# Side-chain changes in a minibinder against a Synechococcus response regulator

The target was a two-component response regulator from an unclassified Synechococcus, possibly a single domain of that protein.

Target sequence: MLSCDSIQSTKAALMSANPILIVDDDPRIRSALQVELDELGISSCFFDNAFDLIDYASANPSAGIFVDLLLPQMNGIDCVKRLRLLGYKGCVFVCTSLCDGDIKKQALDAGATDYFVKSDLFNDLEKIVSSCFVSA

Starting minibinder: SRAEIKMVFKVAKQIFMLLIKIKDAGYATPAQEREADRLFRELDRRTNAVRREMSGSEINRLAKILQLIRKLQ

Predicted complex (target, then binder):
Amino acid sequence: MLSCDSIQSTKAALMSANPILIVDDDPRIRSALQVELDELGISSCFFDNAFDLIDYASANPSAGIFVDLLLPQMNGIDCVKRLRLLGYKGCVFVCTSLCDGDIKKQALDAGATDYFVKSDLFNDLEKIVSSCFVSA
Amino acid sequence: SRAEIKMVFKVAKQIFMLLIKIKDAGYATPAQEREADRLFRELDRRTNAVRREMSGSEINRLAKILQLIRKLQ
Repeated sequence: MLSCDSIQSTKAALMSANPILIVDDDPRIRSALQVELDELGISSCFFDNAFDLIDYASANPSAGIFVDLLLPQMNGIDCVKRLRLLGYKGCVFVCTSLCDGDIKKQALDAGATDYFVKSDLFNDLEKIVSSCFVSA
Repeated sequence: SRAEIKMVFKVAKQIFMLLIKIKDAGYATPAQEREADRLFRELDRRTNAVRREMSGSEINRLAKILQLIRKLQ
């Protein structure tokens, strides 16, 4: 049994509210995240390119955004810059396979809320999603 | 226990990420081969230890992750 009431409250709010948006061009990663988000009961929308994500986020409310760093055509840091330029105010997390402090600084400077290595994201998904709503 | 079930999923996800790395490289180093073998054995051991505690949804979730792993092999 899950013992964290604040996490349960955040999951209920996400189910009754806007989806988490995720962009990653690797269908294997998207499939794995779908399994985990379905288990958590969290509504989500997946994109395989930054342009479709930005279009959706500009036209529709969302609870937060997870952006893969290595995307075709427009990389994840540029995606964050574009989202912030267009006025997106929600949490935006940059995710990558790489462990690189310079990339973390670049992501935060671009306006990202935080930066995660993908293996840490998978292990801590519930906590990461919950922290976005707790701080608000 | 719930902590033991969480470890089953943690190990399964570690295998998934390792196999992604191996597949993208096109080969496994000897160290990666040893780590994959260790993780698969650990997954088997841990899953058997908690099998009767796992809910139907947890069993289904594990099966989905294992299917993703199988596609990478």

All structures and binding effects described here were computed rather than measured, and the predictions may be mistaken.

## 1. K13N

K13, on the binder's first helix, formed a salt bridge with target E36, lay against F122 and hydrogen-bonded to the F122 backbone. The change to asparagine was predicted to be tolerated, with no gain, so the starting sequence remained the working design. N13 kept only the packing on F122, while binder M17 reached target K118 and binder S57 hydrogen-bonded to target E39. Either these contacts compensated, or the lysine's polar bonds had contributed little.

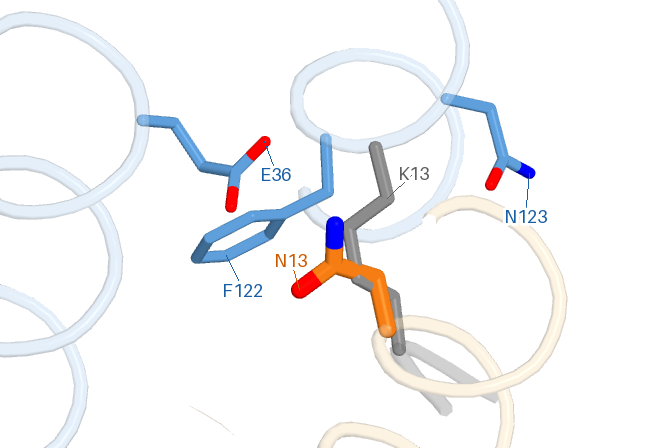
K13N beside target E36, F122 and N123, with the old side chain in gray, the new one in orange and target residues in blue. The close-ups each come from a single predicted structure, whose polar contacts are dashed; the description keeps to bonds found in a majority of the models.

## 2. K64D

K64, on the binder's third helix, rested against target V35. With aspartate there, the mutant ranked far worse and was set aside. It could not be placed on the target with confidence. Aspartate lacks lysine's long aliphatic stem, and its charge may have been repelled by the acidic target residues around V35.

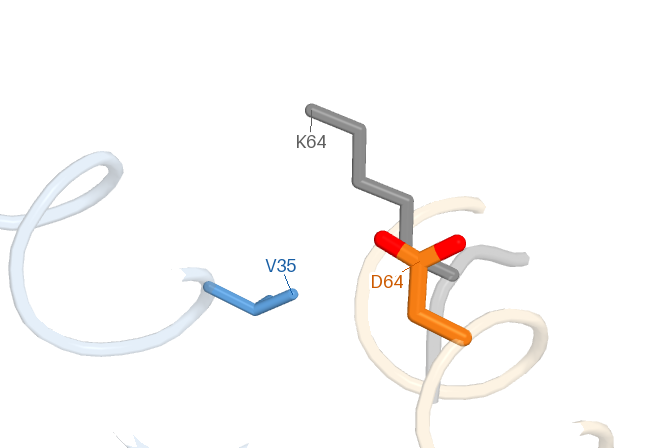
K64D beside target V35.

## 3. M17F and I20M

On the first helix, binder M17 touched target I29, S119 and F122, and binder I20 touched target R28. The double mutant ranked better and became the working design. F17 kept the methionine's partners and added K118, while M20 extended to I29 as well as R28. Fuller coverage of the nonpolar surface around I29 and F122 was a likely reason, although neither change could be credited separately.

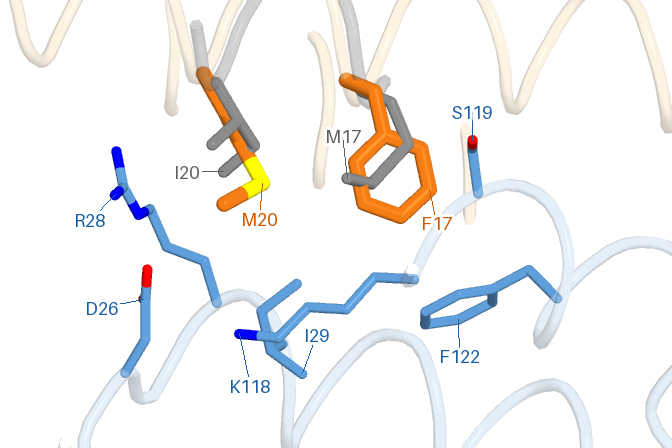
M17F and I20M among target R28, I29, K118, S119 and F122.

## 4. K10R and F17V

Binder K10, on the first helix, only grazed target N123, whereas F17 lay among target I29, K118, S119 and F122. Together the changes were predicted to be highly damaging, and neither was kept. No reliable binding arrangement emerged. Valine probably left much of the ring's space empty, but the arginine may also have contributed.

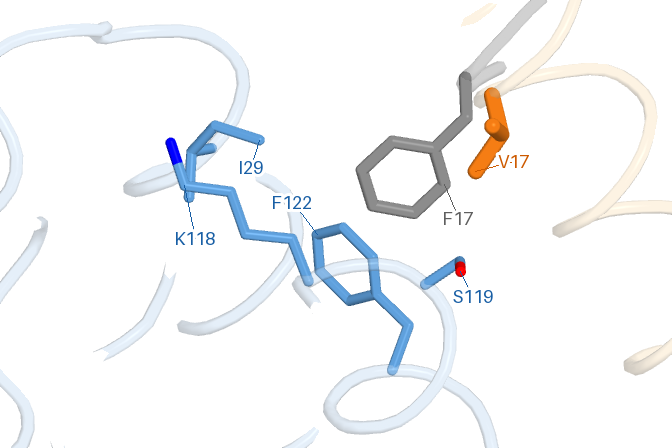
F17V among target I29, K118, S119 and F122.

## 5. F16V and L72N

F16, on the binder's first helix, covered target R28 and A32, and L72, at the end of the third helix, also met R28. This mutant ranked far below the working design, and its position on the target was uncertain. Both changes removed hydrophobic surface beside the stem of R28, so either could have been responsible.

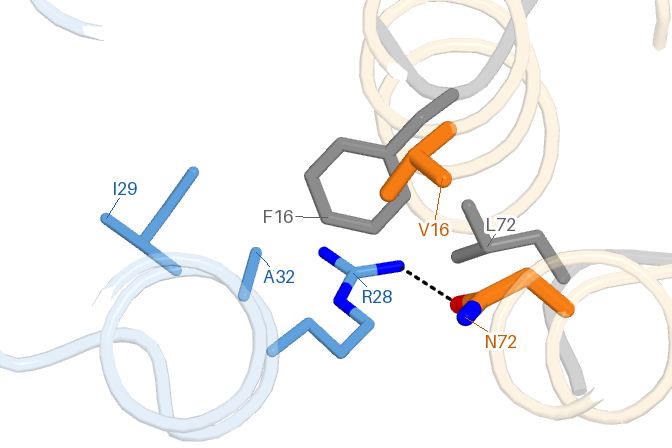
F16V and L72N near target R28, I29 and A32.

## 6. R61A and L68I

On the third helix, binder R61 made a salt bridge with target E36 and leaned on E39, while binder L68 sat against target S31 and A32. The pair was predicted to be very damaging and was dropped. A61 still touched E39 but had no salt bridge, and I68 retained only S31. Added packing of binder K13 on target E36 and binder F16 on target I29 did not make up the difference. The lost charge pair, the altered branching at position 68, or both could explain the result.

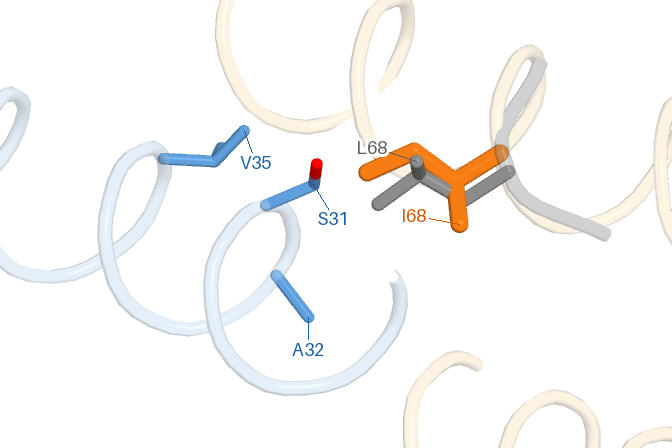
L68I beside target S31, A32 and V35.

## 7. K13W

In the working design, binder K13 still paired with target E36 and met F122 through both packing and a backbone hydrogen bond. Tryptophan ranked far better, and it was carried forward alongside F17 and M20. W13 lay across target A32, E36 and F122, and binder K10 settled against target N123. The broad indole ring probably buried more nonpolar surface than lysine could. As with K13N, the salt bridge at this position appeared dispensable.

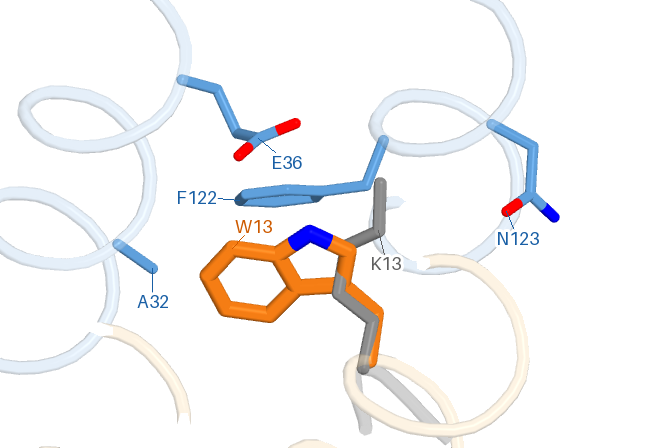
K13W among target A32, E36, F122 and N123.

## 8. W13N and S57G

Binder W13 spanned target A32, E36 and F122, and S57, on the third helix, hydrogen-bonded to target E39. Replacing both gave a mutant that ranked far worse, so both residues stayed. N13 reached only F122, and G57 scarcely met E39. Because asparagine had earlier merely matched lysine, losing the indole was a plausible cause. Glycine, which has no hydroxyl and tends to weaken helices, may have added to the cost.

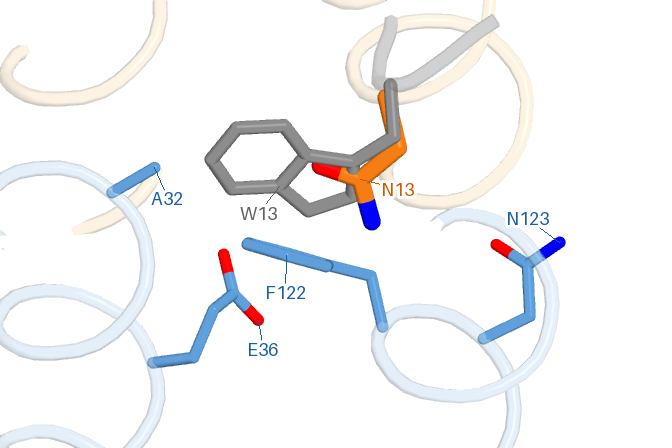
W13N among target A32, E36, F122 and N123.

## 9. K6R and F17K

K6, early in the binder's first helix, brushed target N123, and F17 occupied the patch formed by target I29, K118, S119 and F122. The predicted effect was severely damaging, and the mutant was discarded. R6 found no lasting partner. K17 touched and hydrogen-bonded to S119 but lost the rest of the patch, while binder F16 gained contact with target F122. A charged group probably suited this largely nonpolar site poorly, though K6R was not tested alone.

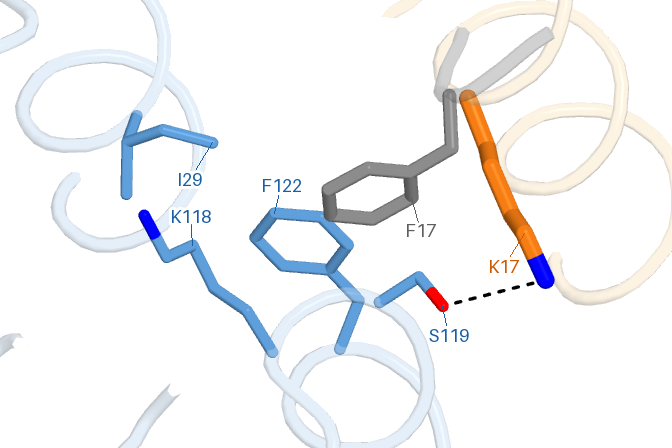
F17K among target I29, K118, S119 and F122.

## 10. W13N and F17H

Binder W13 and F17, one helical turn apart, shared target F122, with the former also covering A32 and E36 and the latter I29, K118 and S119. Changing both left the mutant ranked far worse, and it was not pursued. The modelled complex was no longer trustworthy. Two smaller, more polar side chains had presumably removed much of the hydrophobic cover over F122.

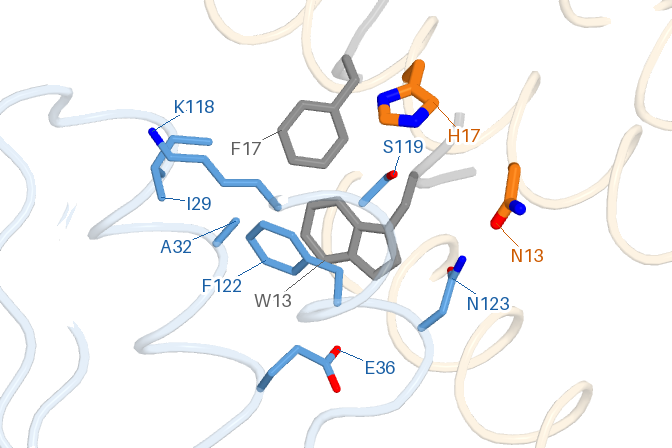
W13N and F17H near target I29, A32, E36, K118, S119 and F122.

## 11. F17H

Here binder F17, the partner of target I29, K118, S119 and F122, was changed with W13 left in place. Histidine ranked worse, though by less than the preceding pair, and phenylalanine was retained. H17 held on to S119 and F122 but lost I29 and K118. Aromatic character alone thus seemed insufficient, and the site probably favored a larger, less polar ring.

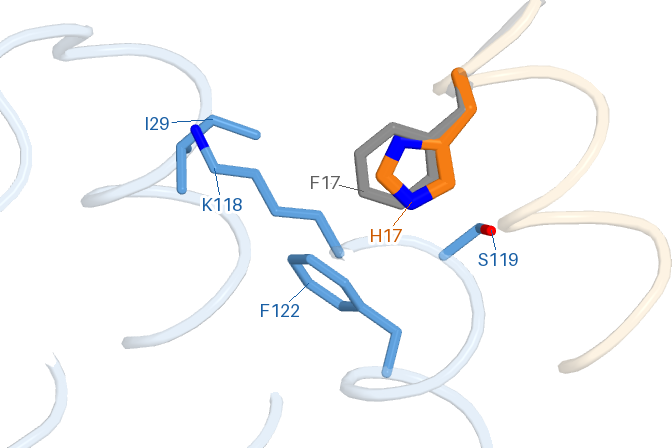
F17H among target I29, K118, S119 and F122.

## 12. F17D and L72R

Binder F17 filled the space between target I29, K118, S119 and F122, while binder L72 now made only marginal contact with target R28. The two charged replacements were predicted to be strongly damaging and were rejected. No dependable complex was obtained. Burying aspartate near I29 and F122 would be costly, and arginine might have repelled R28, but these effects could not be separated.

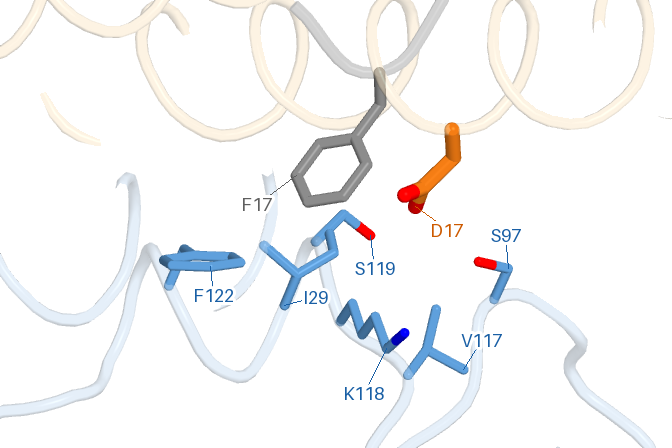
F17D near target I29, K118, S119 and F122.

## 13. F16W and D24E

Binder F16 lay on target R28 and A32, and D24, farther along the first helix, formed a salt bridge with R28. The mutant ranked far worse, leaving the working design unchanged. W16 kept the old contacts and added target I29, but binder F17 lost I29, and E24 had no stable partner. The larger ring may have crowded its neighbor, and glutamate, despite its matching charge, may have been too long to hold the salt bridge.

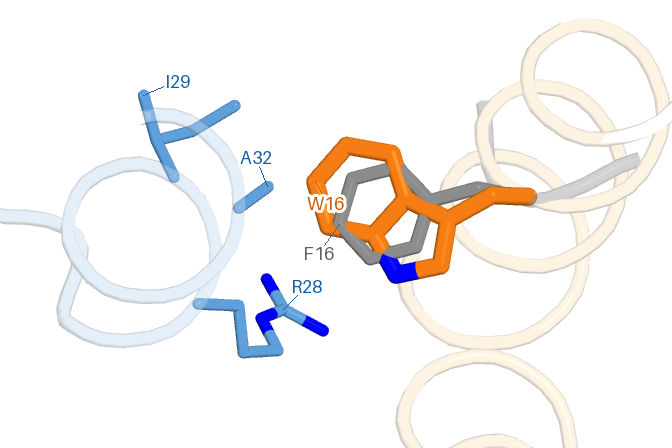
F16W beside target R28, I29 and A32.

## 14. W13R

The indole of binder W13 covered target A32, E36 and F122. Arginine in its place was predicted to be highly damaging and was not adopted. R13 formed a salt bridge with E36, packed against F122 and N123 and hydrogen-bonded to N123, but it missed A32, and binder K10 lost its contact with N123. Together with the lysine and asparagine results, this suggested that polar bonds were no substitute for a broad ring reaching A32.

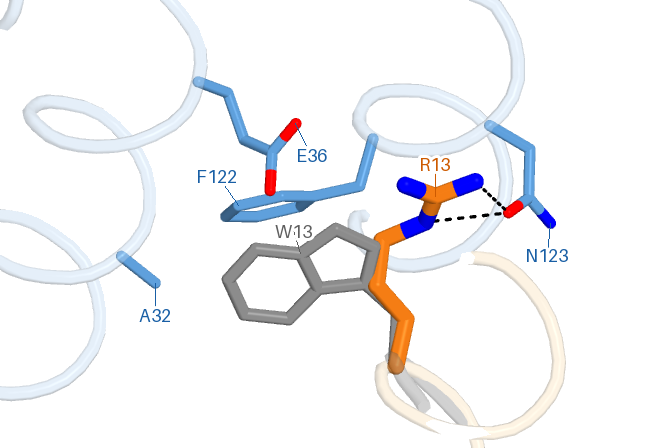
W13R among target A32, E36, F122 and N123.

## 15. F16Y and F17V

Of these adjacent binder rings, F16 faced target R28 and A32, and F17 faced I29, K118, S119 and F122. The mutant ranked worse, so both phenylalanines remained. Y16 preserved its packing and added a hydrogen bond to the R28 backbone, whereas V17 touched only F122. Binder W13 gained target V35 and L72 regained R28, but L68 lost A32. The reduced contact at position 17 was the likelier liability, although the effect of tyrosine alone was unknown.

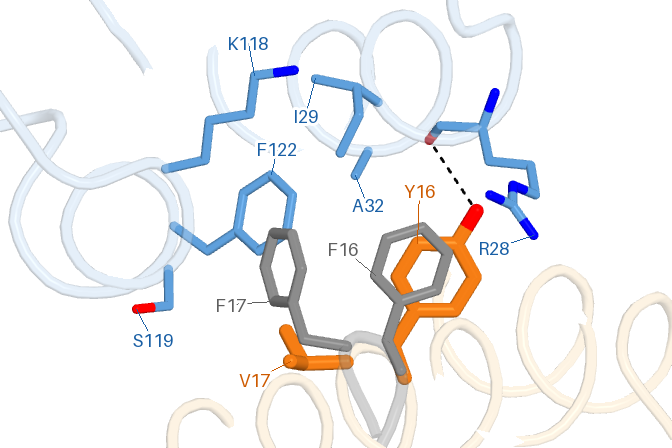
F16Y and F17V among target R28, I29, A32, K118, S119 and F122.

## 16. K64R

Binder K64 lay alongside target V35. Arginine was predicted to be tolerated, ranking about level with lysine, which stayed in the working design. R64 maintained the V35 contact and added a salt bridge to target D38. Both side chains offer a flexible stem and a positive tip, and the extra ion pair may have gained little because it had to compete with water.

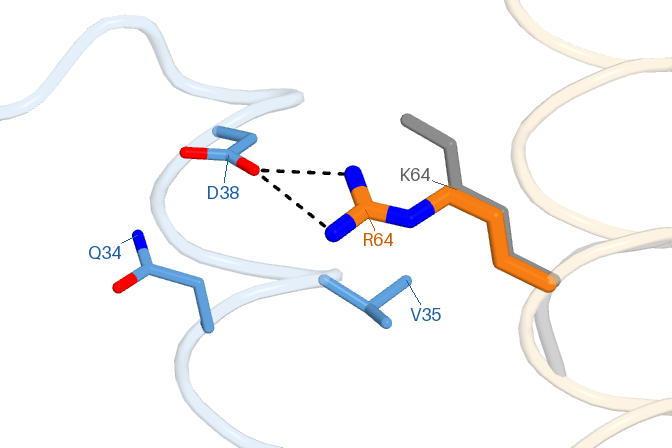
K64R beside target Q34, V35 and D38.

## 17. D24Q

Binder D24 was paired with target R28 through a salt bridge. With glutamine instead, the mutant ranked worse, and aspartate was kept. Q24 made no persistent contact with the target. Since glutamate had also failed to engage R28, albeit alongside another change, the interaction seemed to depend on a short side chain as well as a negative charge.

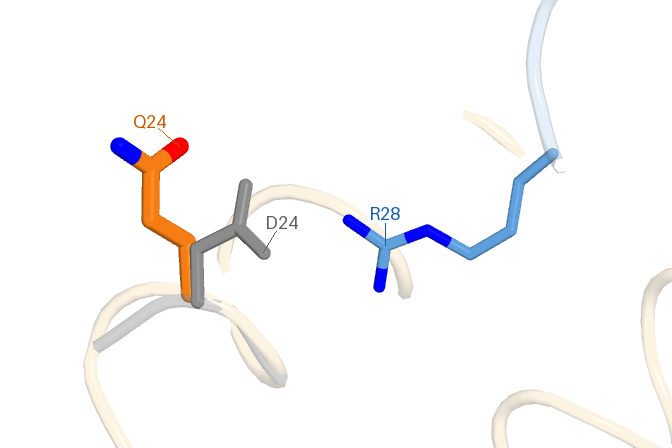
D24Q beside target R28.

## 18. L68W

Binder L68 fitted against target S31 and A32. Enlarging it to tryptophan was predicted to be very damaging, and leucine stayed. W68 touched A32 and V35 but not S31, and binder F16 lost its packing on target R28. The ring was probably too bulky for this position and disturbed the neighboring contacts.

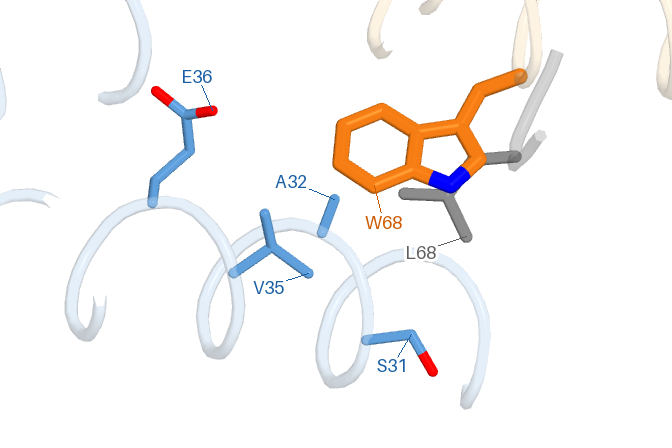
L68W among target S31, A32, V35 and E36.

## 19. K64Y

The target partner of binder K64 was again V35. The tyrosine mutant ranked far worse and was not taken forward. Y64 still packed on V35, so the contacts did not explain the loss. Across lysine, arginine, aspartate and tyrosine, the pattern was consistent with a preference for a flexible, positively charged residue near acidic target side chains.

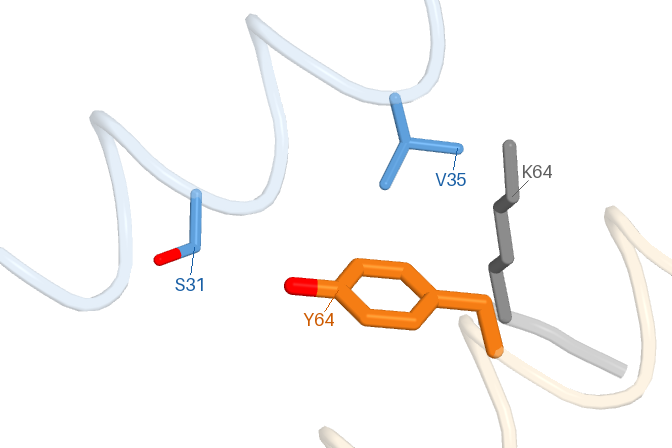
K64Y beside target S31 and V35.

## The final design and what the target favored

The best design carried K13W, M17F and I20M. It ranked far better than the starting minibinder, and its interface was predicted with confidence.

Final sequence: SRAEIKMVFKVAWQIFFLLMKIKDAGYATPAQEREADRLFRELDRRTNAVRREMSGSEINRLAKILQLIRKLQ

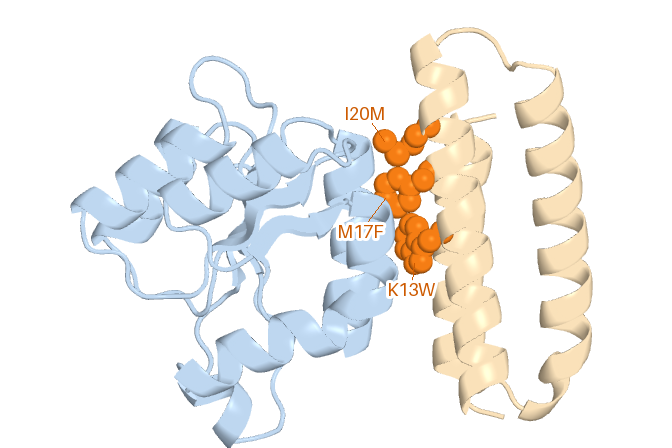
The whole final complex, with the target in pale blue, the binder in pale orange and side chains that differ from the start as orange spheres.

The predictions favored a hydrophobic face on the binder's first helix. Position 13 did best with tryptophan spanning target A32, E36 and F122, and position 17 with phenylalanine among I29, K118, S119 and F122. Binder F16 and M20 continued this surface toward target R28, although both were assessed only in combined changes. On the third helix, leucine suited position 68, against target S31 and A32.

Around this core, the predictions favored aspartate at binder position 24, paired with target R28, and lysine or arginine at position 64, beside target V35. Binder R61 and S57 engaged target E36 and E39, respectively, and were lost only in double mutants that ranked far worse, which argued tentatively for keeping them.

The choices to avoid, on these predictions, were small, polar or charged residues at binder positions 13 and 17, glutamine at 24, aspartate or tyrosine at 64, and tryptophan at 68. Aromatic bulk was predicted to help only where it appeared to fit, and new polar bonds did not repay the loss of hydrophobic packing.